# Side-chain replacements in a nanobody directed at an enterococcal HAD family hydrolase

The target was a HAD family hydrolase from Enterococcus, possibly a single domain of it: MTYKNIVFDLDDTLYDHQLPFKRSVEKCFPTIDIQQIDNIYKRFRYWSDVAFPKYTKKLISIEQLRIFRCQKTMEEFGIDSISRTEALDFQADYEYELDQITMIPEIHQLLLALHKNHIPIGILSN

The starting binder was a nanobody (VHH) of 113 residues: DVQLVESGGGLVQPGGSLRLSCAASESISNLGGLAWYRQGPGEQRELVAVIYSSGATRYADSVKGRFTISRDNAKNMVYLLMSNLRPEDTAVYYCNRLKYGPWGQGTQVTVSS

The two are predicted to dock like this:
Amino acid sequence: MTYKNIVFDLDDTLYDHQLPFKRSVEKCFPTIDIQQIDNIYKRFRYWSDVAFPKYTKKLISIEQLRIFRCQKTMEEFGIDSISRTEALDFQADYEYELDQITMIPEIHQLLLALHKNHIPIGILSN
Amino acid sequence: DVQLVESGGGLVQPGGSLRLSCAASESISNLGGLAWYRQGPGEQRELVAVIYSSGATRYADSVKGRFTISRDNAKNMVYLLMSNLRPEDTAVYYCNRLKYGPWGQGTQVTVSS
């Protein structure tokens, strides 16, 4: 069967999810070595994954997960003694930056071209 | 969980002002960021303003310069002062902690001549 449809993964294809994280790290932790952003982001995801089972089992709150992952990540990159409120303010700024994210411009132009040529577009969302 | 109850909405003419209030059921001094959102008829809920525990603020471009978010930790209150209101500001306004947890009933703001 030949498909005439194109399906996009919403999270990884349409949006640059590292960019909001980078902006919030730069704002909240200006002394961090931002050249390490790829590694900082990988550790942030790692510590989220470490805490996630406890969160889904209701052993910790989402707030505790968010504090934990921020503190653990930034400590590895030289930012020690991050308080509870500092970790929560980072999460607030990160949510702000996520809310401001726009579609990757090159993908947006591709979607417009597909629409102009009457090619149906499907979206996969996790 | 922290309960957040919105109030202060109403009917106002274009160019008018309103102050919305958000009462928290417990101390907000340790809660981090608090935000106002709004949802117009047939629209998705959108972020309006954020205030951090540090006192720093962020605003949606559509309201920057017209709206002011503030917090009073002693009273467990978050406020949204809205000035120079426009018909497109008509919405139900919600107070929330970073989109997490249940939404309250909100408070209706209607800007109409």

The site was helical and rich in acidic residues, including the target's Glu63, Asp89, Asp93, Glu95 and Glu97. Alongside them lay the basic Lys27, Arg66 and Arg84 and the less polar Ile62, Leu88, Ala92 and Tyr96. The nanobody met this surface with all three CDR loops and with framework residue Leu47. Numbering is sequential along each chain and follows no antibody scheme.

All structures and binding outcomes described here were computed, not measured. Each variant was made from the running best and compared with it.

## Leu98 to Ile

Replacing Leu98 with Ile in the binder's CDR3 raised computed binding. Leucine had rested against the target's Ala92, and isoleucine reached Glu95 as well. Branching closer to the backbone may have fitted the same hydrophobic bulk more snugly against the helix. This variant became the running best.

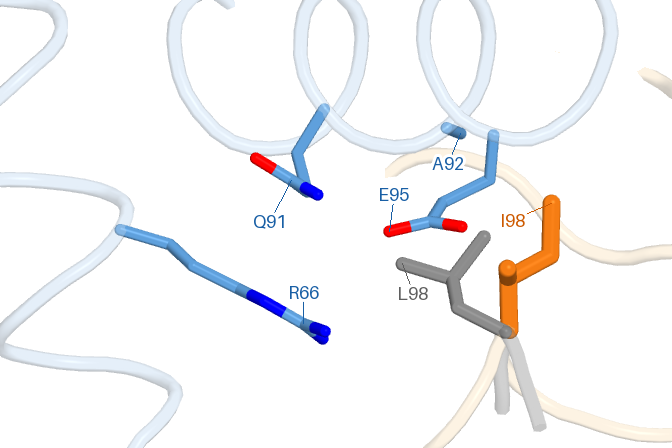
Leu98 to Ile near Arg66, Gln91, Ala92 and Glu95, with the old side chain gray, the new one orange and target residues blue. These views use one predicted model apiece and draw its polar contacts as dashes; the discussion ignores those that don't recur across predictions.

## Ser54 to Asp

With Ser54 changed to Asp in CDR2, computed binding fell sharply. The serine's backbone had hydrogen-bonded to the target's Asp89, but the variant could not be placed reliably. Repulsion between neighboring carboxylates was one possible factor, though there were no new contacts to check this against.

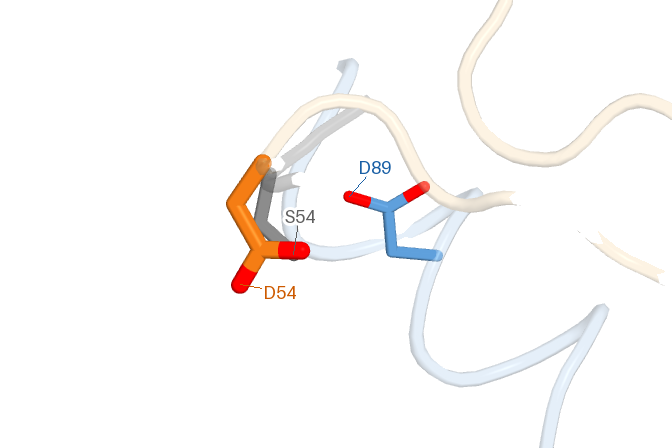
Ser54 to Asp, with the target's Asp89.

## Ser54 to Ile

Changing Ser54 to Ile was also expected to hurt binding badly. No dependable complex emerged to preserve the backbone bond to the target's Asp89. Isoleucine is uncharged, so repulsion could not account for both results, and the loop's shape may have been sensitive here. Ser54 stayed.

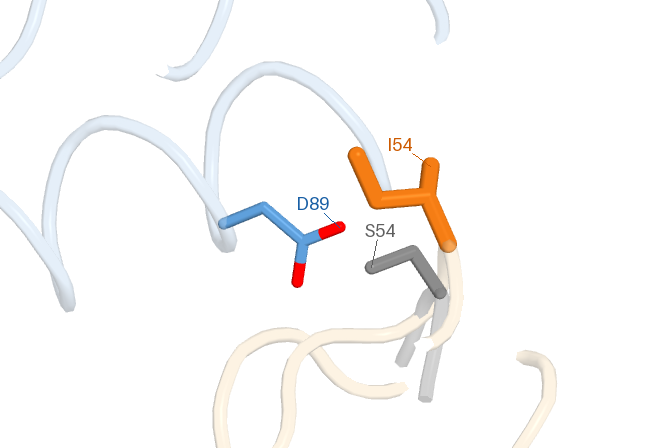
Ser54 to Ile, beside the target's Asp89.

## Ser54 to Asp and Ala56 to Ser

Together, Ser54 to Asp and Ala56 to Ser increased computed binding. Asp54 only grazed the target's Asp89, giving up the backbone bond, while Ser56 brushed Lys27 where alanine had made no lasting contact. Elsewhere, the binder's Tyr100 settled against Leu88, and its Arg58 was no longer close to the positive charge of Lys27.

Ser56 had evidently made Asp54 acceptable, perhaps by adjusting the CDR2 turn, although such faint contacts did not explain how. Ser56 was never tested alone. Both replacements entered the running best.

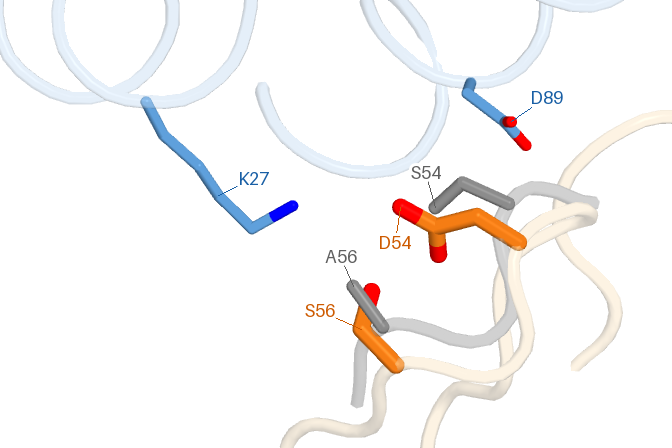
Ser54 to Asp and Ala56 to Ser, with the target's Lys27 and Asp89.

## Asn30 to Gln

Asn30 to Gln, in CDR1, left computed binding about level. Both residues hydrogen-bonded to the target's Arg84 through the backbone, an interaction that a longer amide side chain need not disturb. The running best kept Asn30.

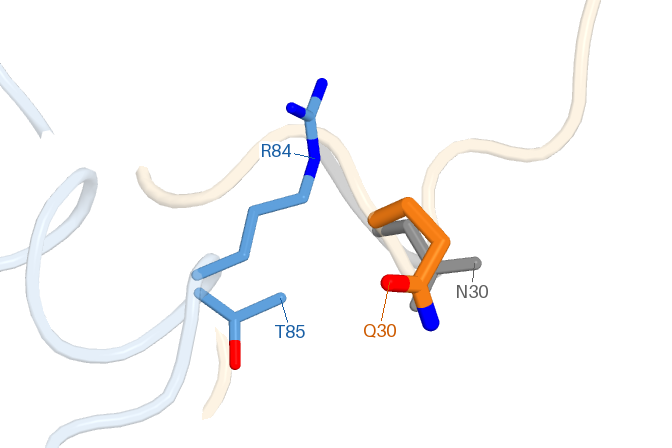
Asn30 to Gln, near the target's Arg84 and Thr85.

## Gly33 to Leu

Computed binding dropped steeply when Gly33 in CDR1 became Leu. Leucine retained glycine's backbone hydrogen bond to the target's Asp89 and added packing against Asp89 and Ala92, while the binder's Lys99 gained a salt bridge to Asp99. However, the binder's Asn30 lost its bond to Arg84, Val50 left Tyr96, and Tyr52 left Ala92. The added side chain probably wedged the surfaces apart, and it was not kept.

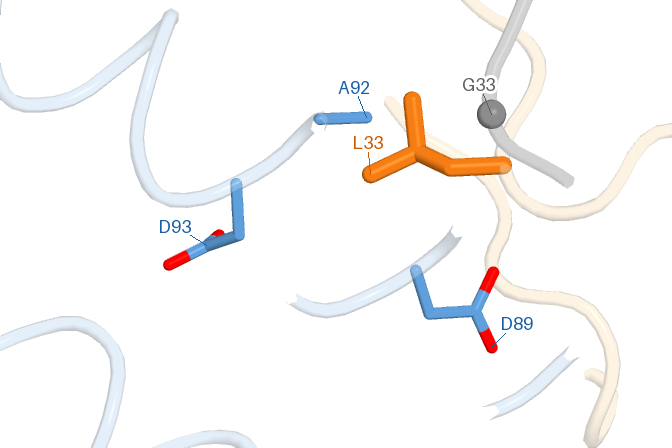
Gly33 to Leu, with the target's Asp89, Ala92 and Asp93.

## Tyr52 to Trp

Replacing Tyr52 with Trp in CDR2 was expected to hurt binding. Tyrosine had lain against the target's Lys27, Asp89, Ala92 and Asp93 and hydrogen-bonded to Asp93. Tryptophan lacked that bond and packed against Asp89, Asp93 and Tyr96.

The binder's Arg58 lost its salt bridge to Asp93 and again approached Lys27, Tyr59 lost its backbone bond to Tyr96, and Tyr100 left Leu88. New contacts from its Ser29 to Thr85 and Lys99 to Glu95 did not compensate. The larger ring seemed to displace its neighbors, and Tyr52 remained.

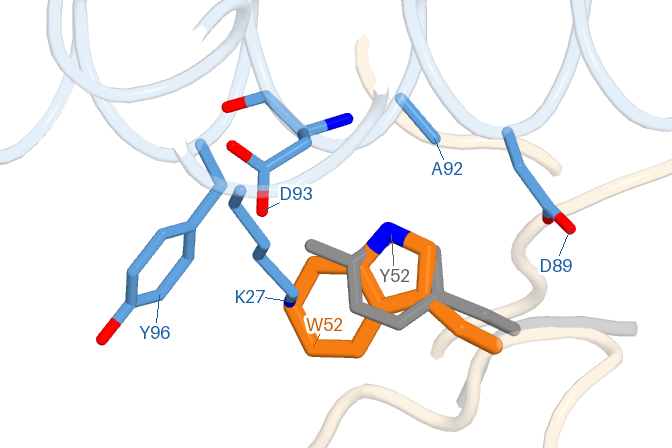
Tyr52 to Trp, among the target's Lys27, Asp89, Ala92, Asp93 and Tyr96.

## Ser53 to Asp

Ser53 to Asp, also in CDR2, sent computed binding far down. Serine had hydrogen-bonded to the target's Asp89 through both backbone and side chain, whereas the variant had no credible binding position. Exchanging a hydroxyl donor for a carboxylate probably turned an attraction into a repulsion, and the replacement was discarded.

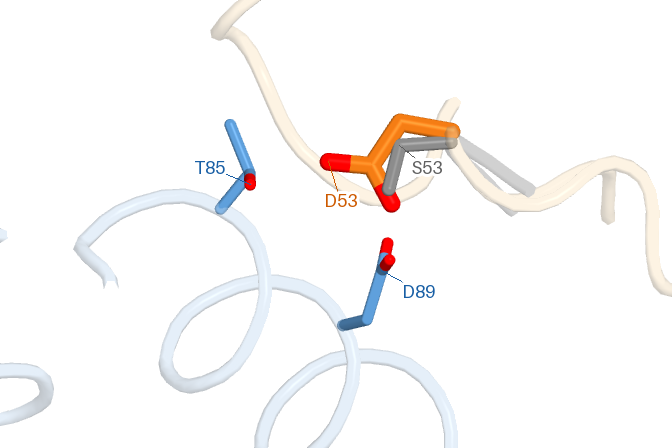
Ser53 to Asp, laid onto the earlier design's pose near the target's Thr85 and Asp89.

## Asn30 to Asp

Changing Asn30 to Asp made little difference to computed binding. The backbone bond to the target's Arg84 gave way to glancing contacts with Arg84, Thr85 and Leu88, and the binder's Tyr100 came off Leu88. No salt bridge formed with the arginine. Position 30 appeared to contribute little, and Asn30 was retained.

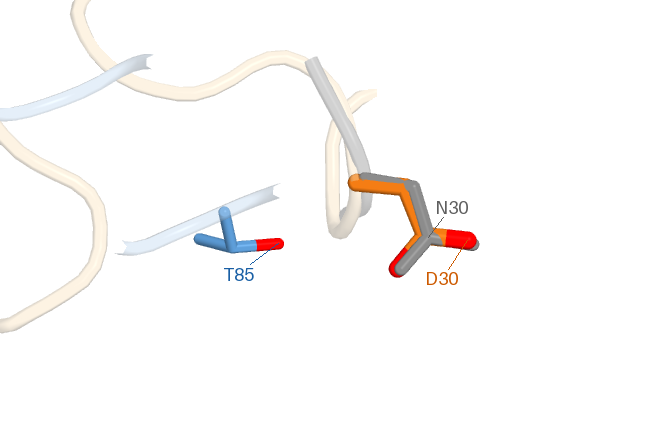
Asn30 to Asp, beside the target's Thr85.

## Arg58 to Trp

Replacing Arg58 with Trp in CDR2 was expected to hurt binding severely. Arginine had formed salt bridges with the target's Asp93 and Glu97 while lying against Lys27 and Tyr96. The variant's placement was uncertain. A neutral indole offers packing surface but cannot pair with carboxylates as arginine does, which probably mattered here. Arg58 stayed.

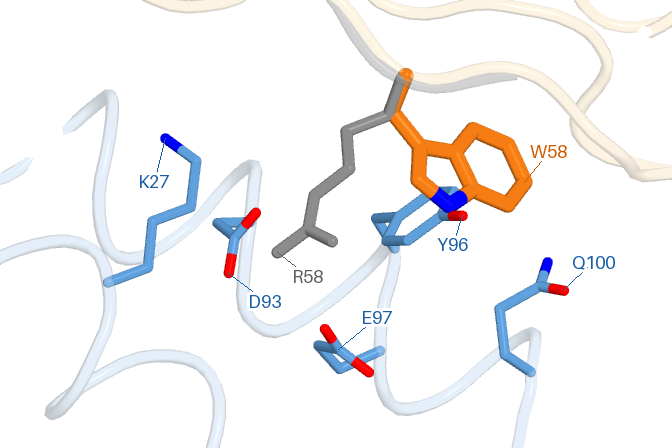
Arg58 to Trp, laid onto the earlier design's pose with the target's Lys27, Asp93, Tyr96, Glu97 and Gln100.

## Gly33 to Tyr

Gly33 to Tyr produced a large fall in computed binding. The ring packed against the target's Leu88 and Ala92, but the backbone bond to Asp89 disappeared. The binder's Val50 also separated from Tyr96, and its Tyr100 from Ile62 and Glu63. As with leucine, local packing seemed to come at the expense of the wider fit, and glycine was kept.

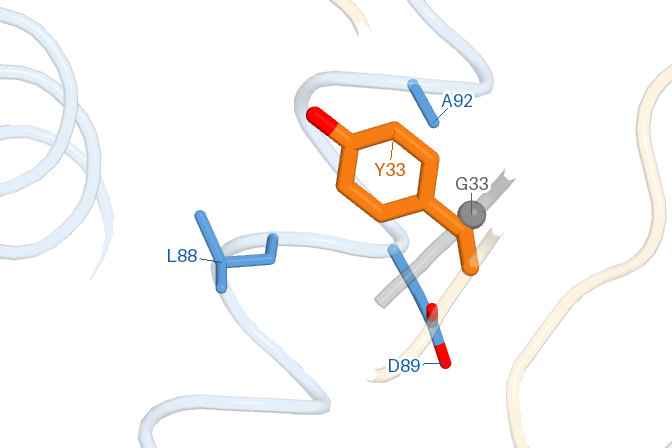
Gly33 to Tyr, with the target's Leu88, Asp89 and Ala92.

## Ser56 to Asp and Arg58 to Thr

Combining Ser56 to Asp with Arg58 to Thr lowered computed binding greatly. Ser56 had only skimmed the target's Lys27, whereas Arg58 had bridged to Asp93 and Glu97. No trustworthy arrangement was found for the variant. The pair made CDR2 more negative opposite an acidic surface, a plausible cause, but their effects could not be separated. Neither was adopted.

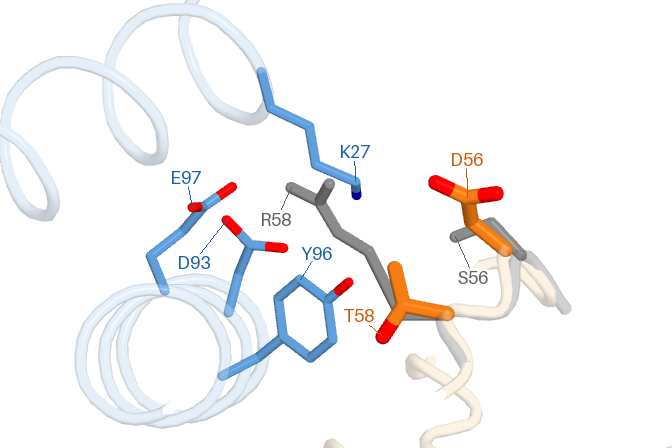
Ser56 to Asp and Arg58 to Thr, laid onto the earlier design's pose near the target's Lys27, Asp93, Tyr96 and Glu97.

## Tyr52 to Asp

Computed binding went down heavily with Tyr52 to Asp. Tyrosine's ring had covered the target's Asp89, Ala92 and Asp93, and without it the complex was poorly defined. Aspartate presumably removed packing surface while bringing negative charge to an already acidic patch. The running best was unchanged.

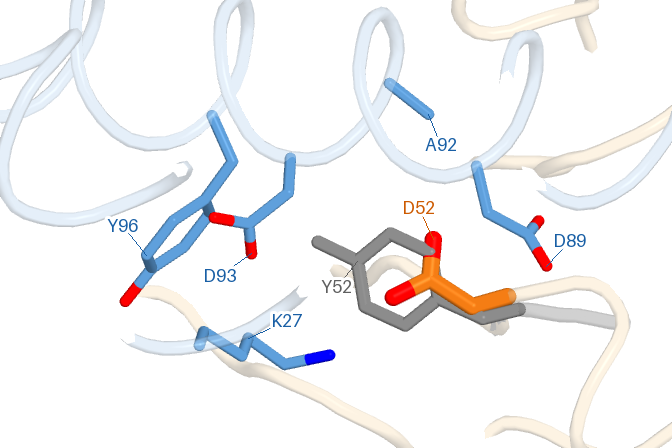
Tyr52 to Asp, laid onto the earlier design's pose among the target's Lys27, Asp89, Ala92, Asp93 and Tyr96.

## Arg58 to Gly and Ile98 to Tyr

Arg58 to Gly, made together with Ile98 to Tyr, was expected to hurt binding greatly. Glycine could not supply arginine's salt bridges to the target's Asp93 and Glu97, and tyrosine put a large ring where isoleucine had fitted against Ala92 and Glu95. The variant found no convincing orientation. Either replacement could have been responsible, and both were dropped.

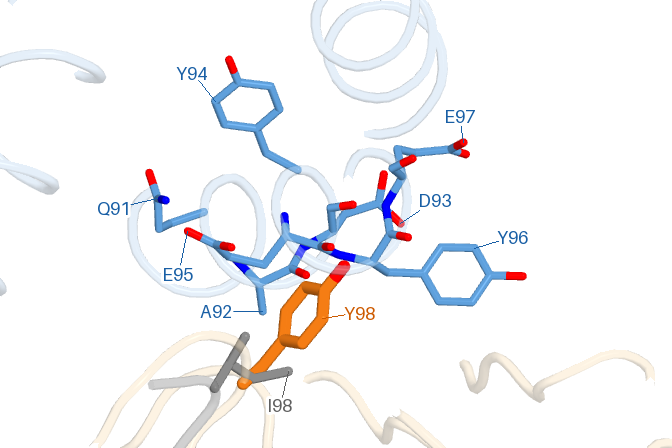
Ile98 to Tyr, laid onto the earlier design's pose beside target residues Gln91 through Glu97.

## Gly33 to Glu

When Gly33 became Glu, computed binding declined sharply. Glycine's backbone had bonded to the target's Asp89, but no reliable interface was obtained with glutamate. Crowding, as inferred for leucine and tyrosine, may have been compounded by repulsion from Asp89. Gly33 remained.

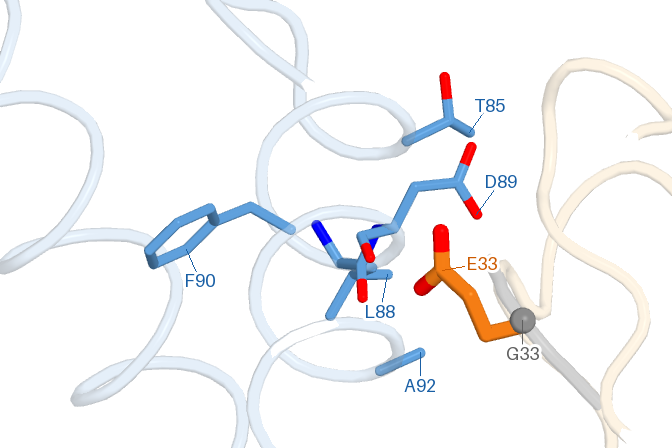
Gly33 to Glu, laid onto the earlier design's pose with the target's Thr85, Leu88, Asp89, Phe90 and Ala92.

## Gly33 to Asp

Gly33 to Asp was likewise expected to do serious harm to binding. The complex was again too uncertain to show whether the bond to the target's Asp89 survived. Even the shorter acid was probably too bulky and too negative for this close approach, and it was set aside.

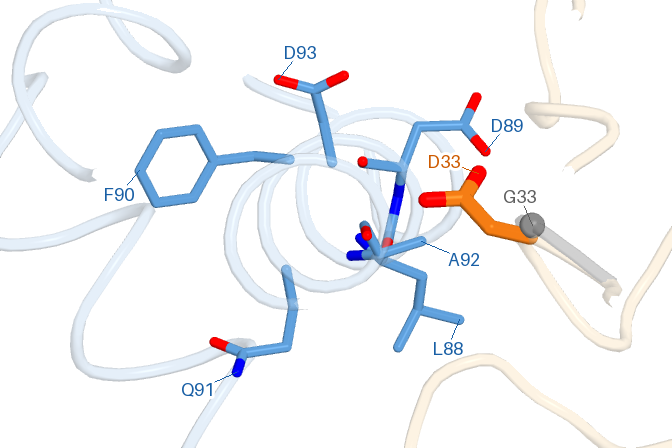
Gly33 to Asp, laid onto the earlier design's pose beside target residues Leu88 through Asp93.

## Ser29 to Phe

Replacing Ser29 with Phe in CDR1 cut computed binding substantially. Serine had lightly touched the target's Thr85, while phenylalanine found no steady partner. The binder's Asn30 lost its bond to Arg84 and Tyr100 left Ile62, although Lys99 gained contact with Glu95 and Arg97 moved away from the like-charged Arg84. These shifts hinted at a rearranged loop but did not explain the size of the loss. Ser29 was kept.

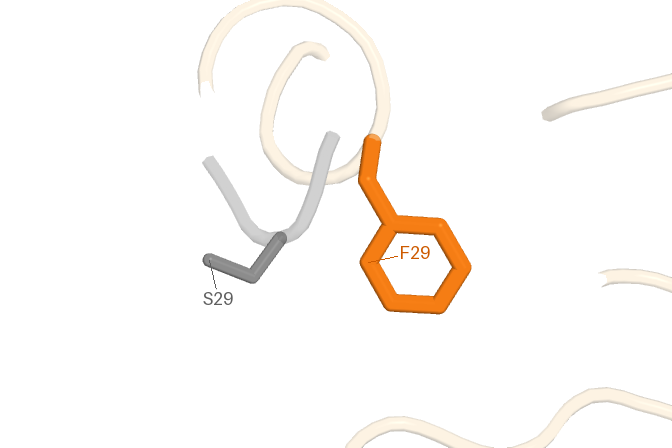
Ser29 to Phe, with no target residue close enough to be drawn.

## Tyr100 to Ala

Tyr100 to Ala, in CDR3, brought computed binding up. Tyrosine had packed against the target's Ile62, Glu63, Arg66 and Leu88, whereas alanine only skimmed Ile62, Glu63 and Arg66. In the resulting complex, the binder's Ile98 made a backbone hydrogen bond to Arg66 and its Lys99 a salt bridge to Glu95. Removing the ring may have let the loop seat better. This variant became the running best.

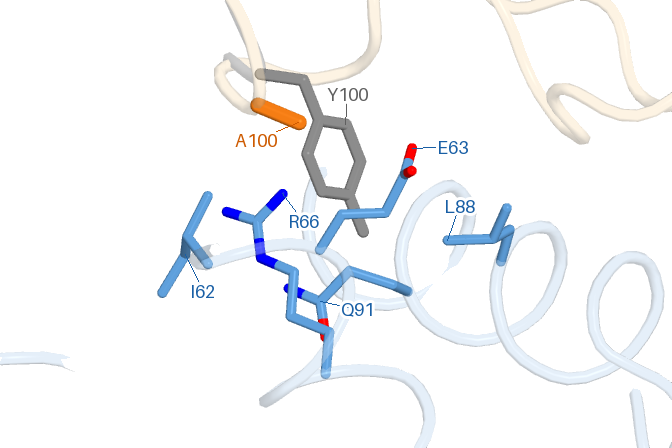
Tyr100 to Ala, with the target's Ile62, Glu63, Arg66, Leu88 and Gln91.

## Tyr52 to Phe

Computed binding held roughly steady with Tyr52 to Phe. Phenylalanine preserved the packing against the target's Asp89, Ala92 and Asp93 but could not hydrogen-bond to Asp93. Taken with the tryptophan and aspartate variants, this suggested that a ring of suitable size mattered more than the hydroxyl. The running best kept Tyr52.

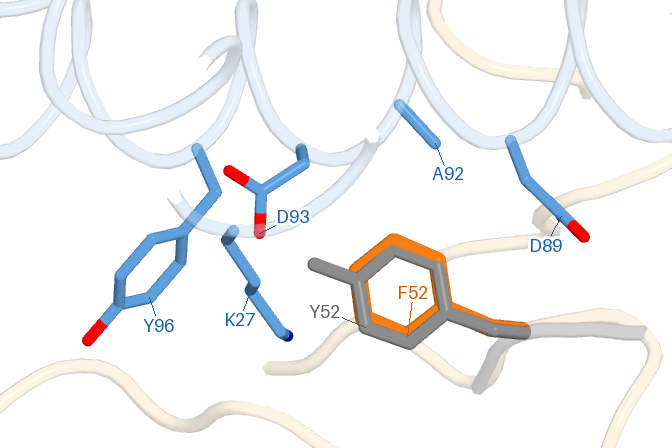
Tyr52 to Phe, among the target's Lys27, Asp89, Ala92, Asp93 and Tyr96.

## The final design

The best design overall carried Ser54 to Asp, Ala56 to Ser, Leu98 to Ile and Tyr100 to Ala. Its computed binding was far above that of the starting nanobody, and its interface was predicted with confidence.

Its sequence was: DVQLVESGGGLVQPGGSLRLSCAASESISNLGGLAWYRQGPGEQRELVAVIYSDGSTRYADSVKGRFTISRDNAKNMVYLLMSNLRPEDTAVYYCNRIKAGPWGQGTQVTVSS

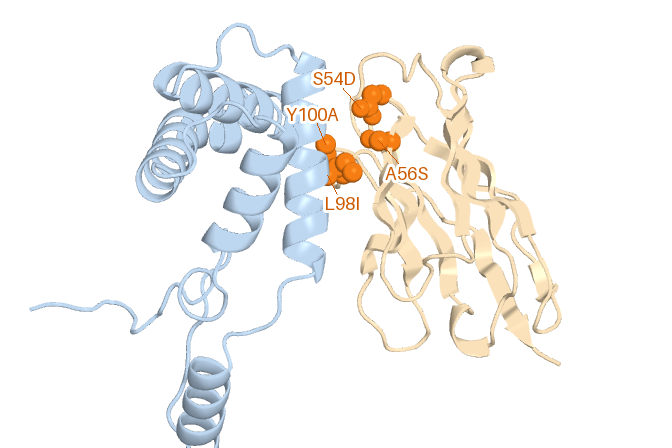
The whole final complex, with the target pale blue, the binder pale orange and side chains that differ from the start as orange spheres.

## What the predictions favored at this site

The modelled interface centered on the target helix running from Asp89 to Glu97. Opposite Asp89, the predictions favored glycine at binder position 33 and the small hydrogen-bond donor Ser53. They favored a single aromatic ring, Tyr or Phe, at position 52, and Arg58 to pair with Asp93 and Glu97. The binder's Leu47, Val50 and Tyr59 completed the contact around the target's Tyr96, although they were never varied.

In CDR3, isoleucine was preferred to leucine at position 98, against the target's Ala92 and Glu95, and alanine to tyrosine at position 100. The binder's Arg97 and Lys99, also unvaried, supplied positive partners for Glu63 and Glu95. Position 30 tolerated Asn, Gln or Asp, while Asp54 was favored only in company with Ser56.

The predictions argued against acidic residues at binder positions 33, 52 and 53, against added bulk at 29, 33 and 52, and against giving up Arg58. Overall, they favored compact side chains that let the loops lie close to the helix, with hydrogen-bond donors and positive charges facing its carboxylates.